# Design review: a three-helix minibinder against a molybdopterin synthase sulfur carrier subunit

Target, the molybdopterin synthase sulfur carrier subunit from an Acidobacteriota bacterium: MKVTMRYFARVAELTGCQDQQLELAPGTTAGQALAEVARRHPALGATGFSPLLAVNREHAAASRVLADGDEVAIFPPVSGG
Binder, the 73-residue starting design: HGPSKEEVKERLETLEELKKEAKKLGNDQAYKDLEVVEEIVKRNPDEAGEQIFEVYSKNAKKTLKKTEEALNQ

Computed backbone of the complex, before any changes:
């Protein structure tokens, strides 16, 4: 299963790229995809923040099960929270 | 809770203005990112969409200001 990650604002700074394609096992959730991104990009993983997620341009919870060809957008959390 | 219809319209107008500026400055990545955020705001006229708009619009304005400054050197 292939998905396209898109990184916004501080997330793009910490990953060093604006987007990235991942190959994931079928049934992988958005939160599990984020964990893989954090593993590939240690600077992001070290922050411990809870990002805002959108799947196919819709706001999504970490439990959202991904499908092949999905786009997962990651934004930093709102300041103060 | 979420933004009113008028607030969503203002947010979309702001994003359109930023897209025009990105195109004018030749920052293709900023333009591409603004299109994604614009669609998210359109599809999520709620608090989550507002939060995404708030987080990204501040960063986009800063990014475009840096692009403009670099071009003016």
């Amino acid at each position: 299963m292939k998905v396209t990650m898109r990184y916004f604002a501080r997330v793009a700074e910490l990953t060093g790229c604006q987007d990235q394609q991942l190959e994931l096992a079928p049934g992988t959730t958005a939160g599990q995809a984020l964990a893989e991104v954090a593993r590939r990009h240690p600077a992001l993983g070290a922050t411990g923040f809870s990002p805002l997620l959108a799947v196919n341009r819709e706001h999504a919870a970490a439990s959202r099960v991904l499908a092949d060809g999905d786009e997962v957008a990651i934004f930093p959390p709102v300041s103060g929270g | 809770h979420g933004p009113s219809k008028e607030e969503v319209k203002e947010r979309l107008e702001t994003l359109e203005e930023l897209k025009k500026e990105a195109k004018k400055l030749g920052n293709d990545q900023a333009y591409k990112d603004l299109e994604v955020v614009e669609e998210i705001v359109k599809r999520n006229p709620d608090e989550a969409g507002e939060q995404i708009f708030e987080v990204y619009s501040k960063n986009a304005k800063k990014t475009l200001k840096k692009t403009e400054e670099a071009l003016n050197q």

The target is a small protein that carries sulfur for molybdenum cofactor synthesis. The site combines an oily strand surface (F8, L52, A54, F75) with charged and polar neighbors: R6, Q18 and D19 on one side, and the loop residues R57, E58 and H59 on another. P76 and V78 lie on a further loop.

The starting binder meets this surface with its second and third helices and the loop between them. On helix 2, V36, V37 and I40 cover the oily patch, D33 pairs with target R6, and E39 pairs with target R57. In the loop, the N44 side chain hydrogen-bonds to the backbone of R57 and H59. On helix 3, I52 meets L52 and F75, while V55 meets P76 and V78.

Structures and outcomes alike are computed: a model builds each interface, and the predicted interface is then scored for binding. Nothing here has been measured. Each mutant is compared with the best design so far, and replaces it only if it ranks better.

## 1. K to E at position 32

The first edit reverses a charge on helix 2, K to E at position 32. Computed binding is essentially unchanged, so the starting design stays in place. K32 forms a salt bridge with target D19 but also sits near the like-charged R6. E32 gives up the salt bridge and makes only slight contact with R6. Losing an attraction and a repulsion together probably comes out about even.

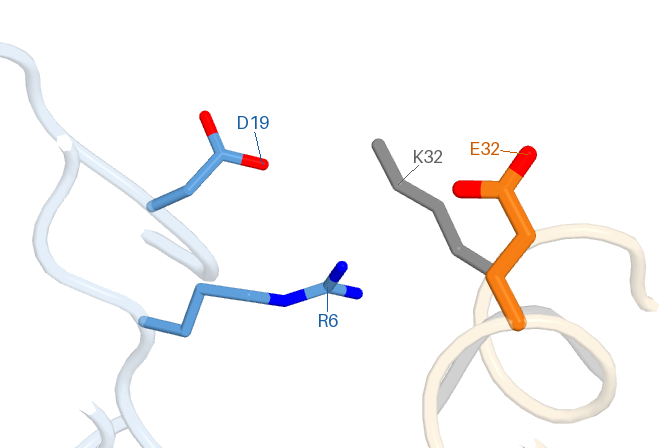
K to E at binder position 32, with the old side chain in gray, the new one in orange and target residues R6 and D19 in blue. Throughout, dashed lines are the polar contacts of just the one model drawn; the text follows the consensus of the predictions, so the two can differ.

## 2. N to H at position 44

This mutant changes the loop between helices 2 and 3, N to H at position 44. It is expected to be a much weaker binder, and the starting design is kept. N44 hydrogen-bonds through its side chain to the backbone of target R57 and H59, and rests against E58. With H44, the model finds no placement it can trust. The bulkier ring probably does not fit where the small amide did.

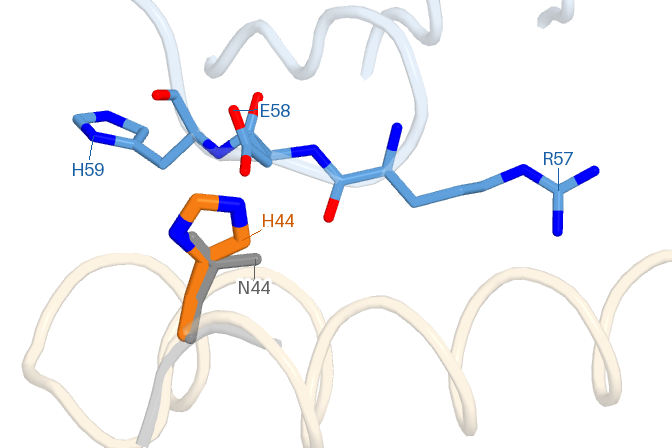
N to H at binder position 44, laid onto the earlier design's pose, near target residues R57, E58 and H59.

## 3. V to F at position 55

Here the edit is on helix 3, V to F at position 55. The mutant ranks worse, and the starting design remains the reference. V55 is a compact side chain set against target P76 and V78. F55 is just as oily but much larger, and its modelled position is not reliable. Since oiliness is retained, size is the likelier problem.

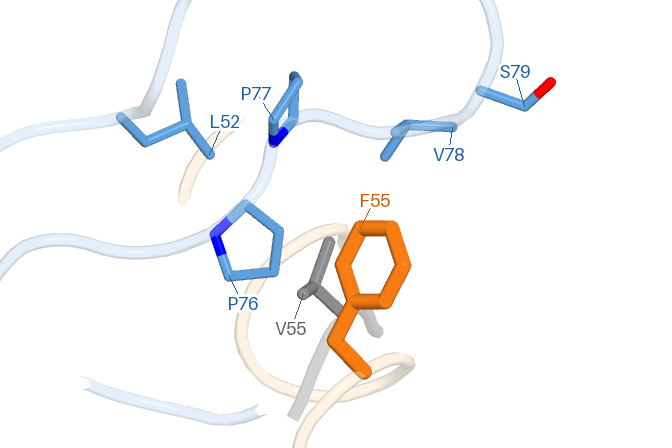
V to F at binder position 55, near target residues L52, P76, P77, V78 and S79.

## 4. V to S at position 36, E to Q at position 39

Two edits on helix 2 come together: V to S at position 36 and E to Q at position 39. Computed binding goes down sharply, and neither edit is carried forward. V36 touches target R6, F8 and R57, while E39 forms a salt bridge with R57. The mutant has no dependable pose. S36 is smaller and polar, and Q39 has no charge to offer R57, so either loss could plausibly contribute; the pair cannot be separated.

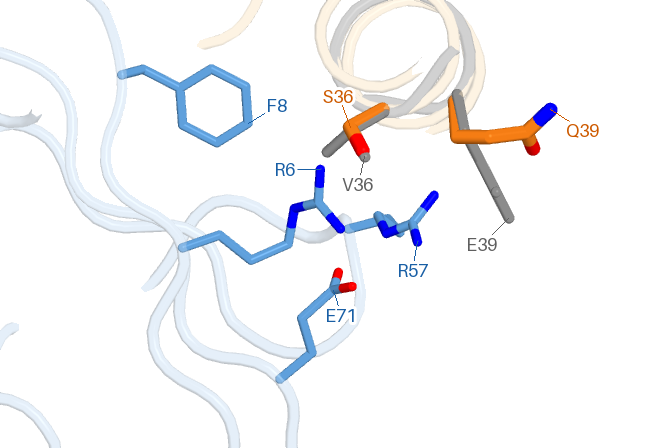
V to S at 36 and E to Q at 39 on the binder, laid onto the earlier design's pose, near target residues R6, F8, R57 and E71.

## 5. I to D at position 40, N to Q at position 44

This mutant pairs I to D at position 40, on helix 2, with N to Q at position 44, in the loop. The pair is predicted to diminish binding greatly, so the starting design stands. I40 lies against target A54, R57 and F75, and N44 holds the R57 and H59 backbone. Neither replacement is placed with confidence. A charged D40 is probably a poor match for A54 and F75, but the share owed to Q44 is unknown.

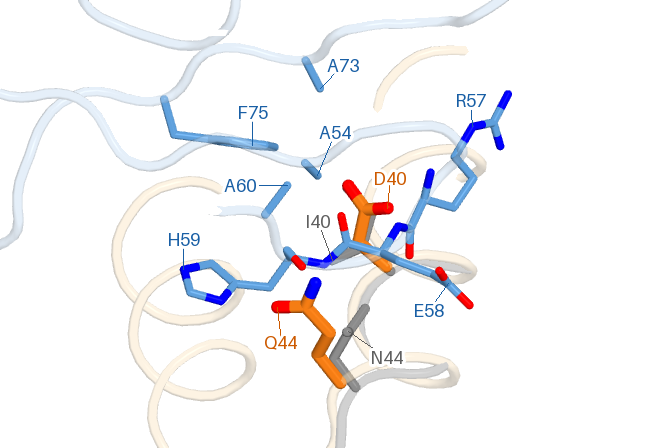
I to D at 40 and N to Q at 44 on the binder, laid onto the earlier design's pose, near target residues A54, R57, E58, H59, A60, A73 and F75.

## 6. V to D at position 36, N to Y at position 44

Again helix 2 and the loop change together, with V to D at position 36 and N to Y at position 44. The mutant is expected to be a weaker binder, and the best design so far is still the starting one. V36 contacts F8 between two arginines, R6 and R57. An acid there might have been drawn to those charges, yet the model gives no firm pose for D36 or Y44. Lost oily contact at 36 and excess bulk at 44 are both possible reasons, and this trial does not divide them.

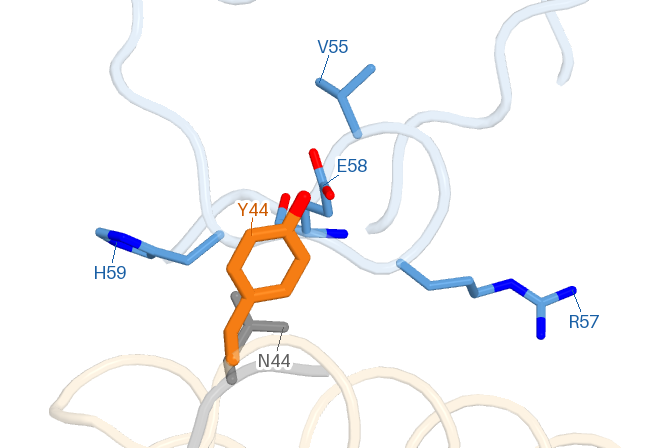
N to Y at binder position 44, laid onto the earlier design's pose, near target residues V55, R57, E58 and H59.

## 7. I to E at position 40

Now position 40 changes alone, I to E. The mutant ranks far worse, and I40 is retained. The old side chain covers target A54 and F75 and also touches R57. E40 could in principle pair with R57, but no settled interface emerges. The likely cost is putting a charge against the oily A54 and F75.

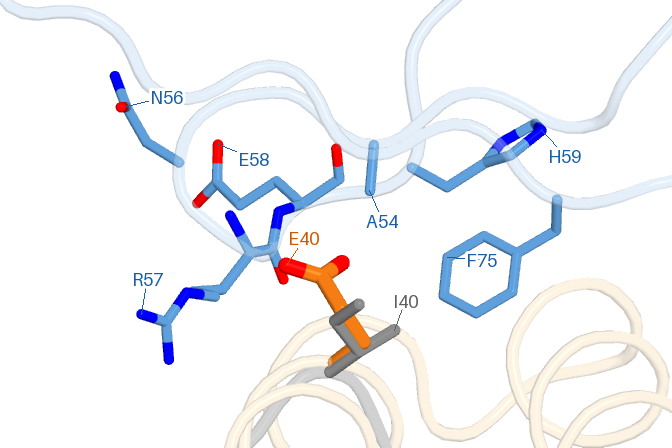
I to E at binder position 40, laid onto the earlier design's pose, near target residues A54, N56, R57, E58, H59 and F75.

## 8. V to E at position 36, E to Q at position 39

On helix 2, V to E at position 36 joins E to Q at position 39. Computed binding drops by a large margin, leaving the starting design in the lead. The pair moves a negative charge from 39 to 36, still in the neighborhood of target R57. The model cannot place either new side chain reliably. An oily residue facing F8 is probably worth more at 36 than an acid, though the loss of E39 may also matter.

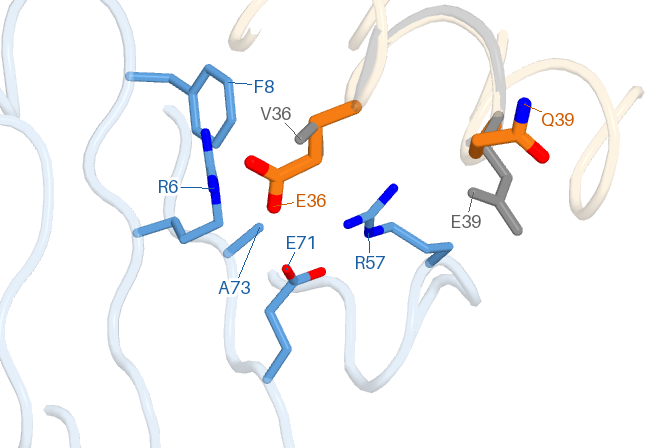
V to E at 36 and E to Q at 39 on the binder, laid onto the earlier design's pose, near target residues R6, F8, R57, E71 and A73.

## 9. Q to R at position 29

This edit is near the start of helix 2, Q to R at position 29. It leaves predicted binding about level, and the starting design is kept. Q29 rests on target Q18. R29 keeps that contact and adds a hydrogen bond to the Q18 backbone and a salt bridge with D19, but it also comes near R6. Repulsion from that like charge may offset the new attractions.

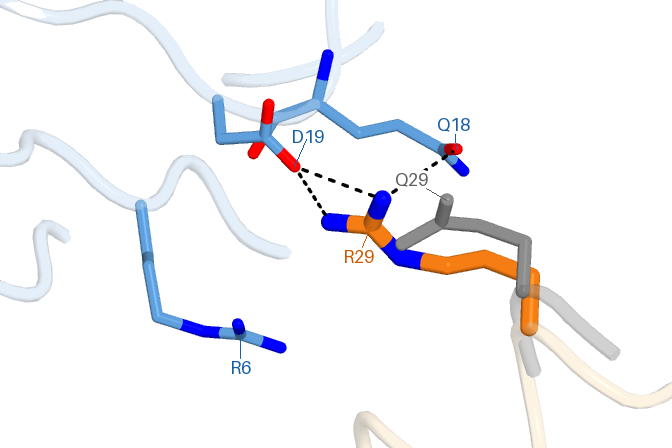
Q to R at binder position 29, near target residues R6, Q18 and D19.

## 10. Q to M at position 51

On helix 3, Q becomes M at position 51. The mutant is expected to be a far weaker binder, so Q51 stays. The original side chain lies against target V78, where an oily M might seem suitable. Instead, the modelled interface loses its certainty. The known contacts do not explain so large a drop.

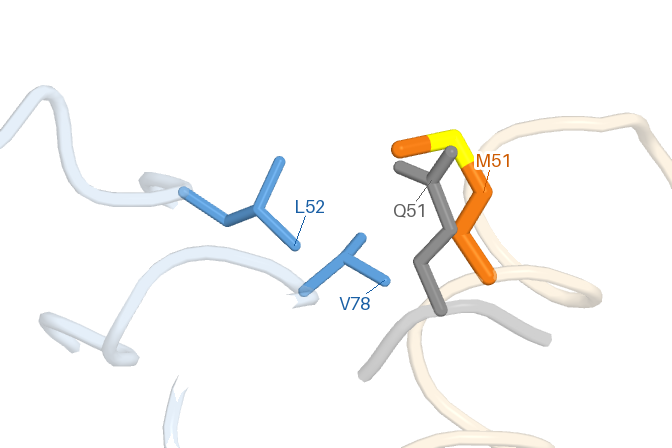
Q to M at binder position 51, near target residues L52 and V78.

## 11. D to Y at position 33

Position 33 on helix 2 changes from D to Y. This is predicted to diminish binding severely, and D33 is kept. D33 forms a salt bridge with target R6 and also touches F8. Y33 could offer a ring to F8, but it has no negative charge for R6, and its pose is not trustworthy. Loss of the charge pair is the likely reason.

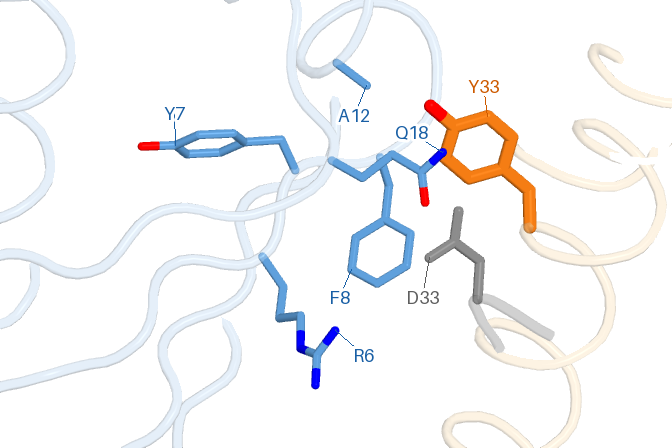
D to Y at binder position 33, near target residues R6, Y7, F8, A12 and Q18.

## 12. A to F at position 48

At the start of helix 3, A becomes F at position 48. The mutant ranks better and becomes the best design so far. A48 reaches only target H59. F48 keeps that contact and extends to L53 and A54. The larger oily surface probably accounts for the predicted gain.

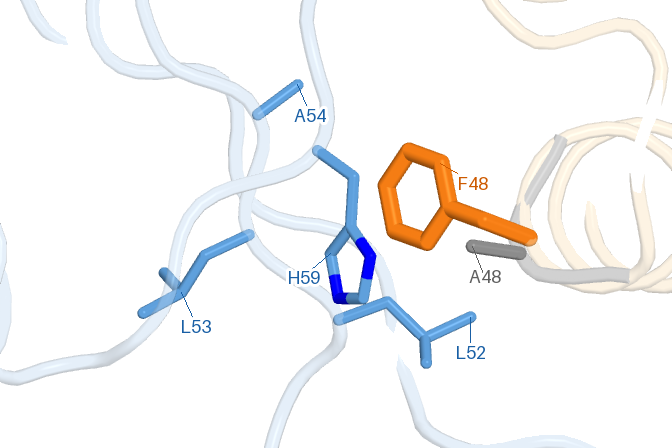
A to F at binder position 48, near target residues L52, L53, A54 and H59.

## 13. Q to E at position 29, N to H at position 44

With F48 now in place, this mutant combines Q to E at position 29 with N to H at position 44. Computed binding falls heavily, and the F48 design is retained. Q29 was resting on target Q18, and N44 was bonding to the backbone of R57 and H59. Neither new residue has a confident position. H44 also did badly alone in the original background, so it is a likely contributor; the effect of E29 remains unknown.

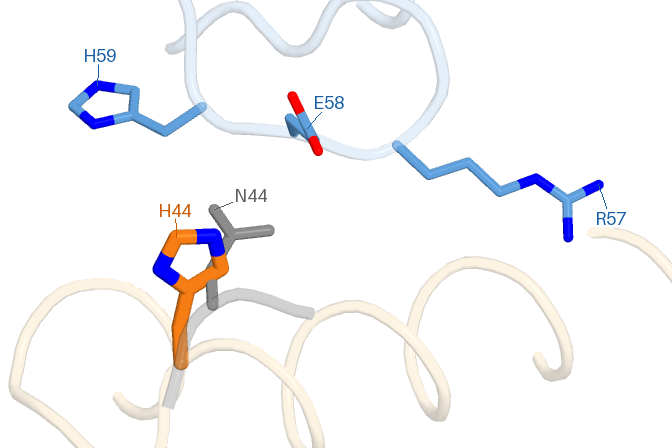
N to H at binder position 44, near target residues R57, E58 and H59.

## 14. Q to K at position 29, Y to F at position 56

Q to K at position 29 on helix 2 comes with Y to F at position 56 on helix 3. The mutant ranks level with the best design so far, which does not change. K29 still meets target Q18, and F56 still meets F8 and F75, as Y56 did. Elsewhere, D33 gains a hydrogen bond to Q18 and Q51 gains contact with L52. The retained contacts fit a level result, but the added ones bring no visible benefit.

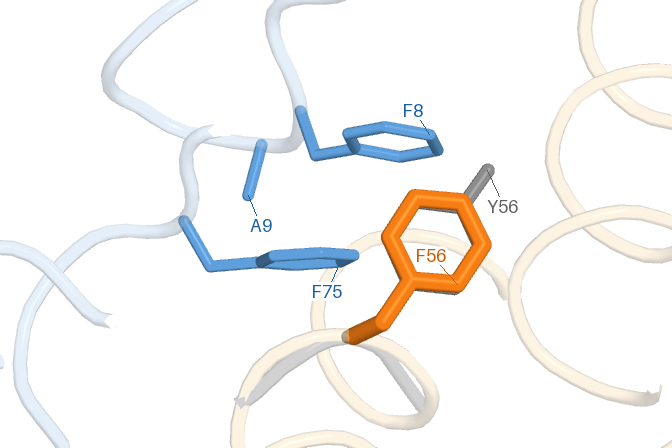
Y to F at binder position 56, near target residues F8, A9 and F75.

## 15. Y to G at position 56, K to R at position 62

Both edits are on helix 3: Y to G at position 56 and K to R at position 62. Together they are predicted to boost binding, and both are carried forward. G56 gives up the contacts with target F8 and F75. R62 forms a salt bridge with E13, where K62 had no steady contact, and Q51 now also touches L52. The new charge pair may help, but the trial cannot say whether G56 helps, hurts or is simply tolerated.

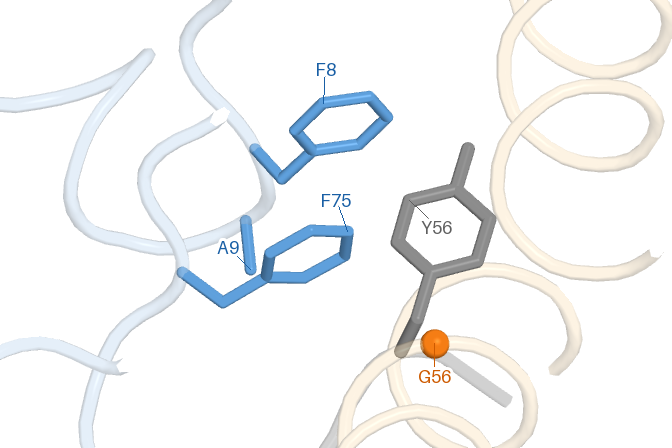
Y to G at binder position 56, near target residues F8, A9 and F75.

## 16. R to Q at position 11, E to D at position 39

R to Q at position 11 on helix 1 is joined by E to D at position 39 on helix 2. The mutant is expected to be a stronger binder and becomes the new best design. Position 11 has no steady target contact before or after. D39 is shorter than E39 but keeps both the negative charge and the salt bridge with R57. The contacts do not explain the gain, and neither edit can claim it.

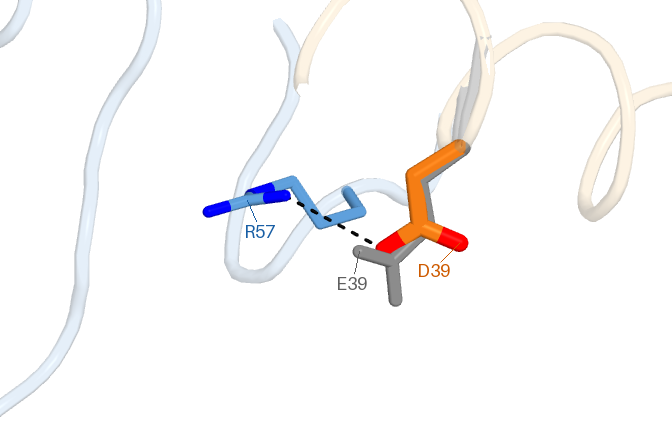
E to D at binder position 39, near target residue R57.

## The best design and what this target wants

The last mutant is the best overall, with a confident modelled interface and predicted binding far better than the start. It carries F48, G56, R62, Q11 and D39.

Final binder: HGPSKEEVKEQLETLEELKKEAKKLGNDQAYKDLEVVEDIVKRNPDEFGEQIFEVGSKNAKRTLKKTEEALNQ

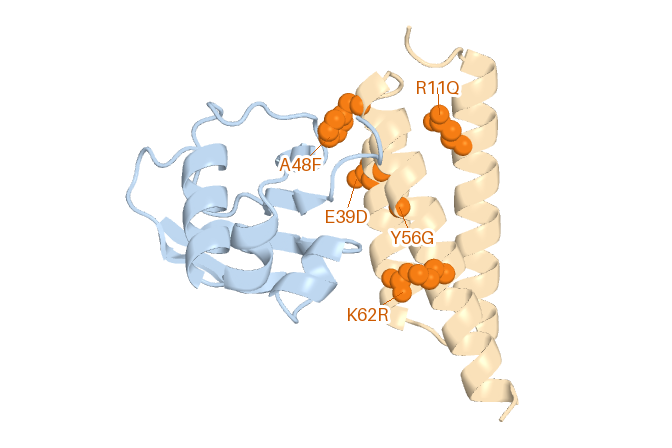
The whole final complex, with the target in pale blue, the binder in pale orange and the side chains that differ from the start shown as orange spheres.

The predictions favor an oily center with well-placed charges around it. Position 40 needs an oily side chain against target A54 and F75: E alone is heavily penalized, and D fares badly in a pair. Position 36 probably wants the same, since S, D and E all accompany losses, though always beside another edit. At 48, a large aromatic is favored over A, reaching L53, A54 and H59. At 55, the compact V is preferred to F.

Among the polar positions, N44 deserves the most protection. H alone is strongly disfavored, and mutants carrying Q or Y there also rank worse, with a second edit involved each time. D33 should keep its negative charge for R6, at least in preference to Y. An acid at 39 suits R57: D keeps the salt bridge, while both mutants with Q did poorly alongside changes at 36. Q51 is best left alone, as M is strongly disfavored for reasons the contacts do not reveal.

The edge near Q18 and D19 is more forgiving. R at 29 and E at 32 each leave the prediction about level, as does K at 29 combined with F at 56. R62 offers a promising partner for E13, but its value is not separated from that of G56. Above all, the predictions advise against putting polar or charged groups over the oily center, adding bulk at 44 or 55, or assuming that an extra contact always means stronger binding.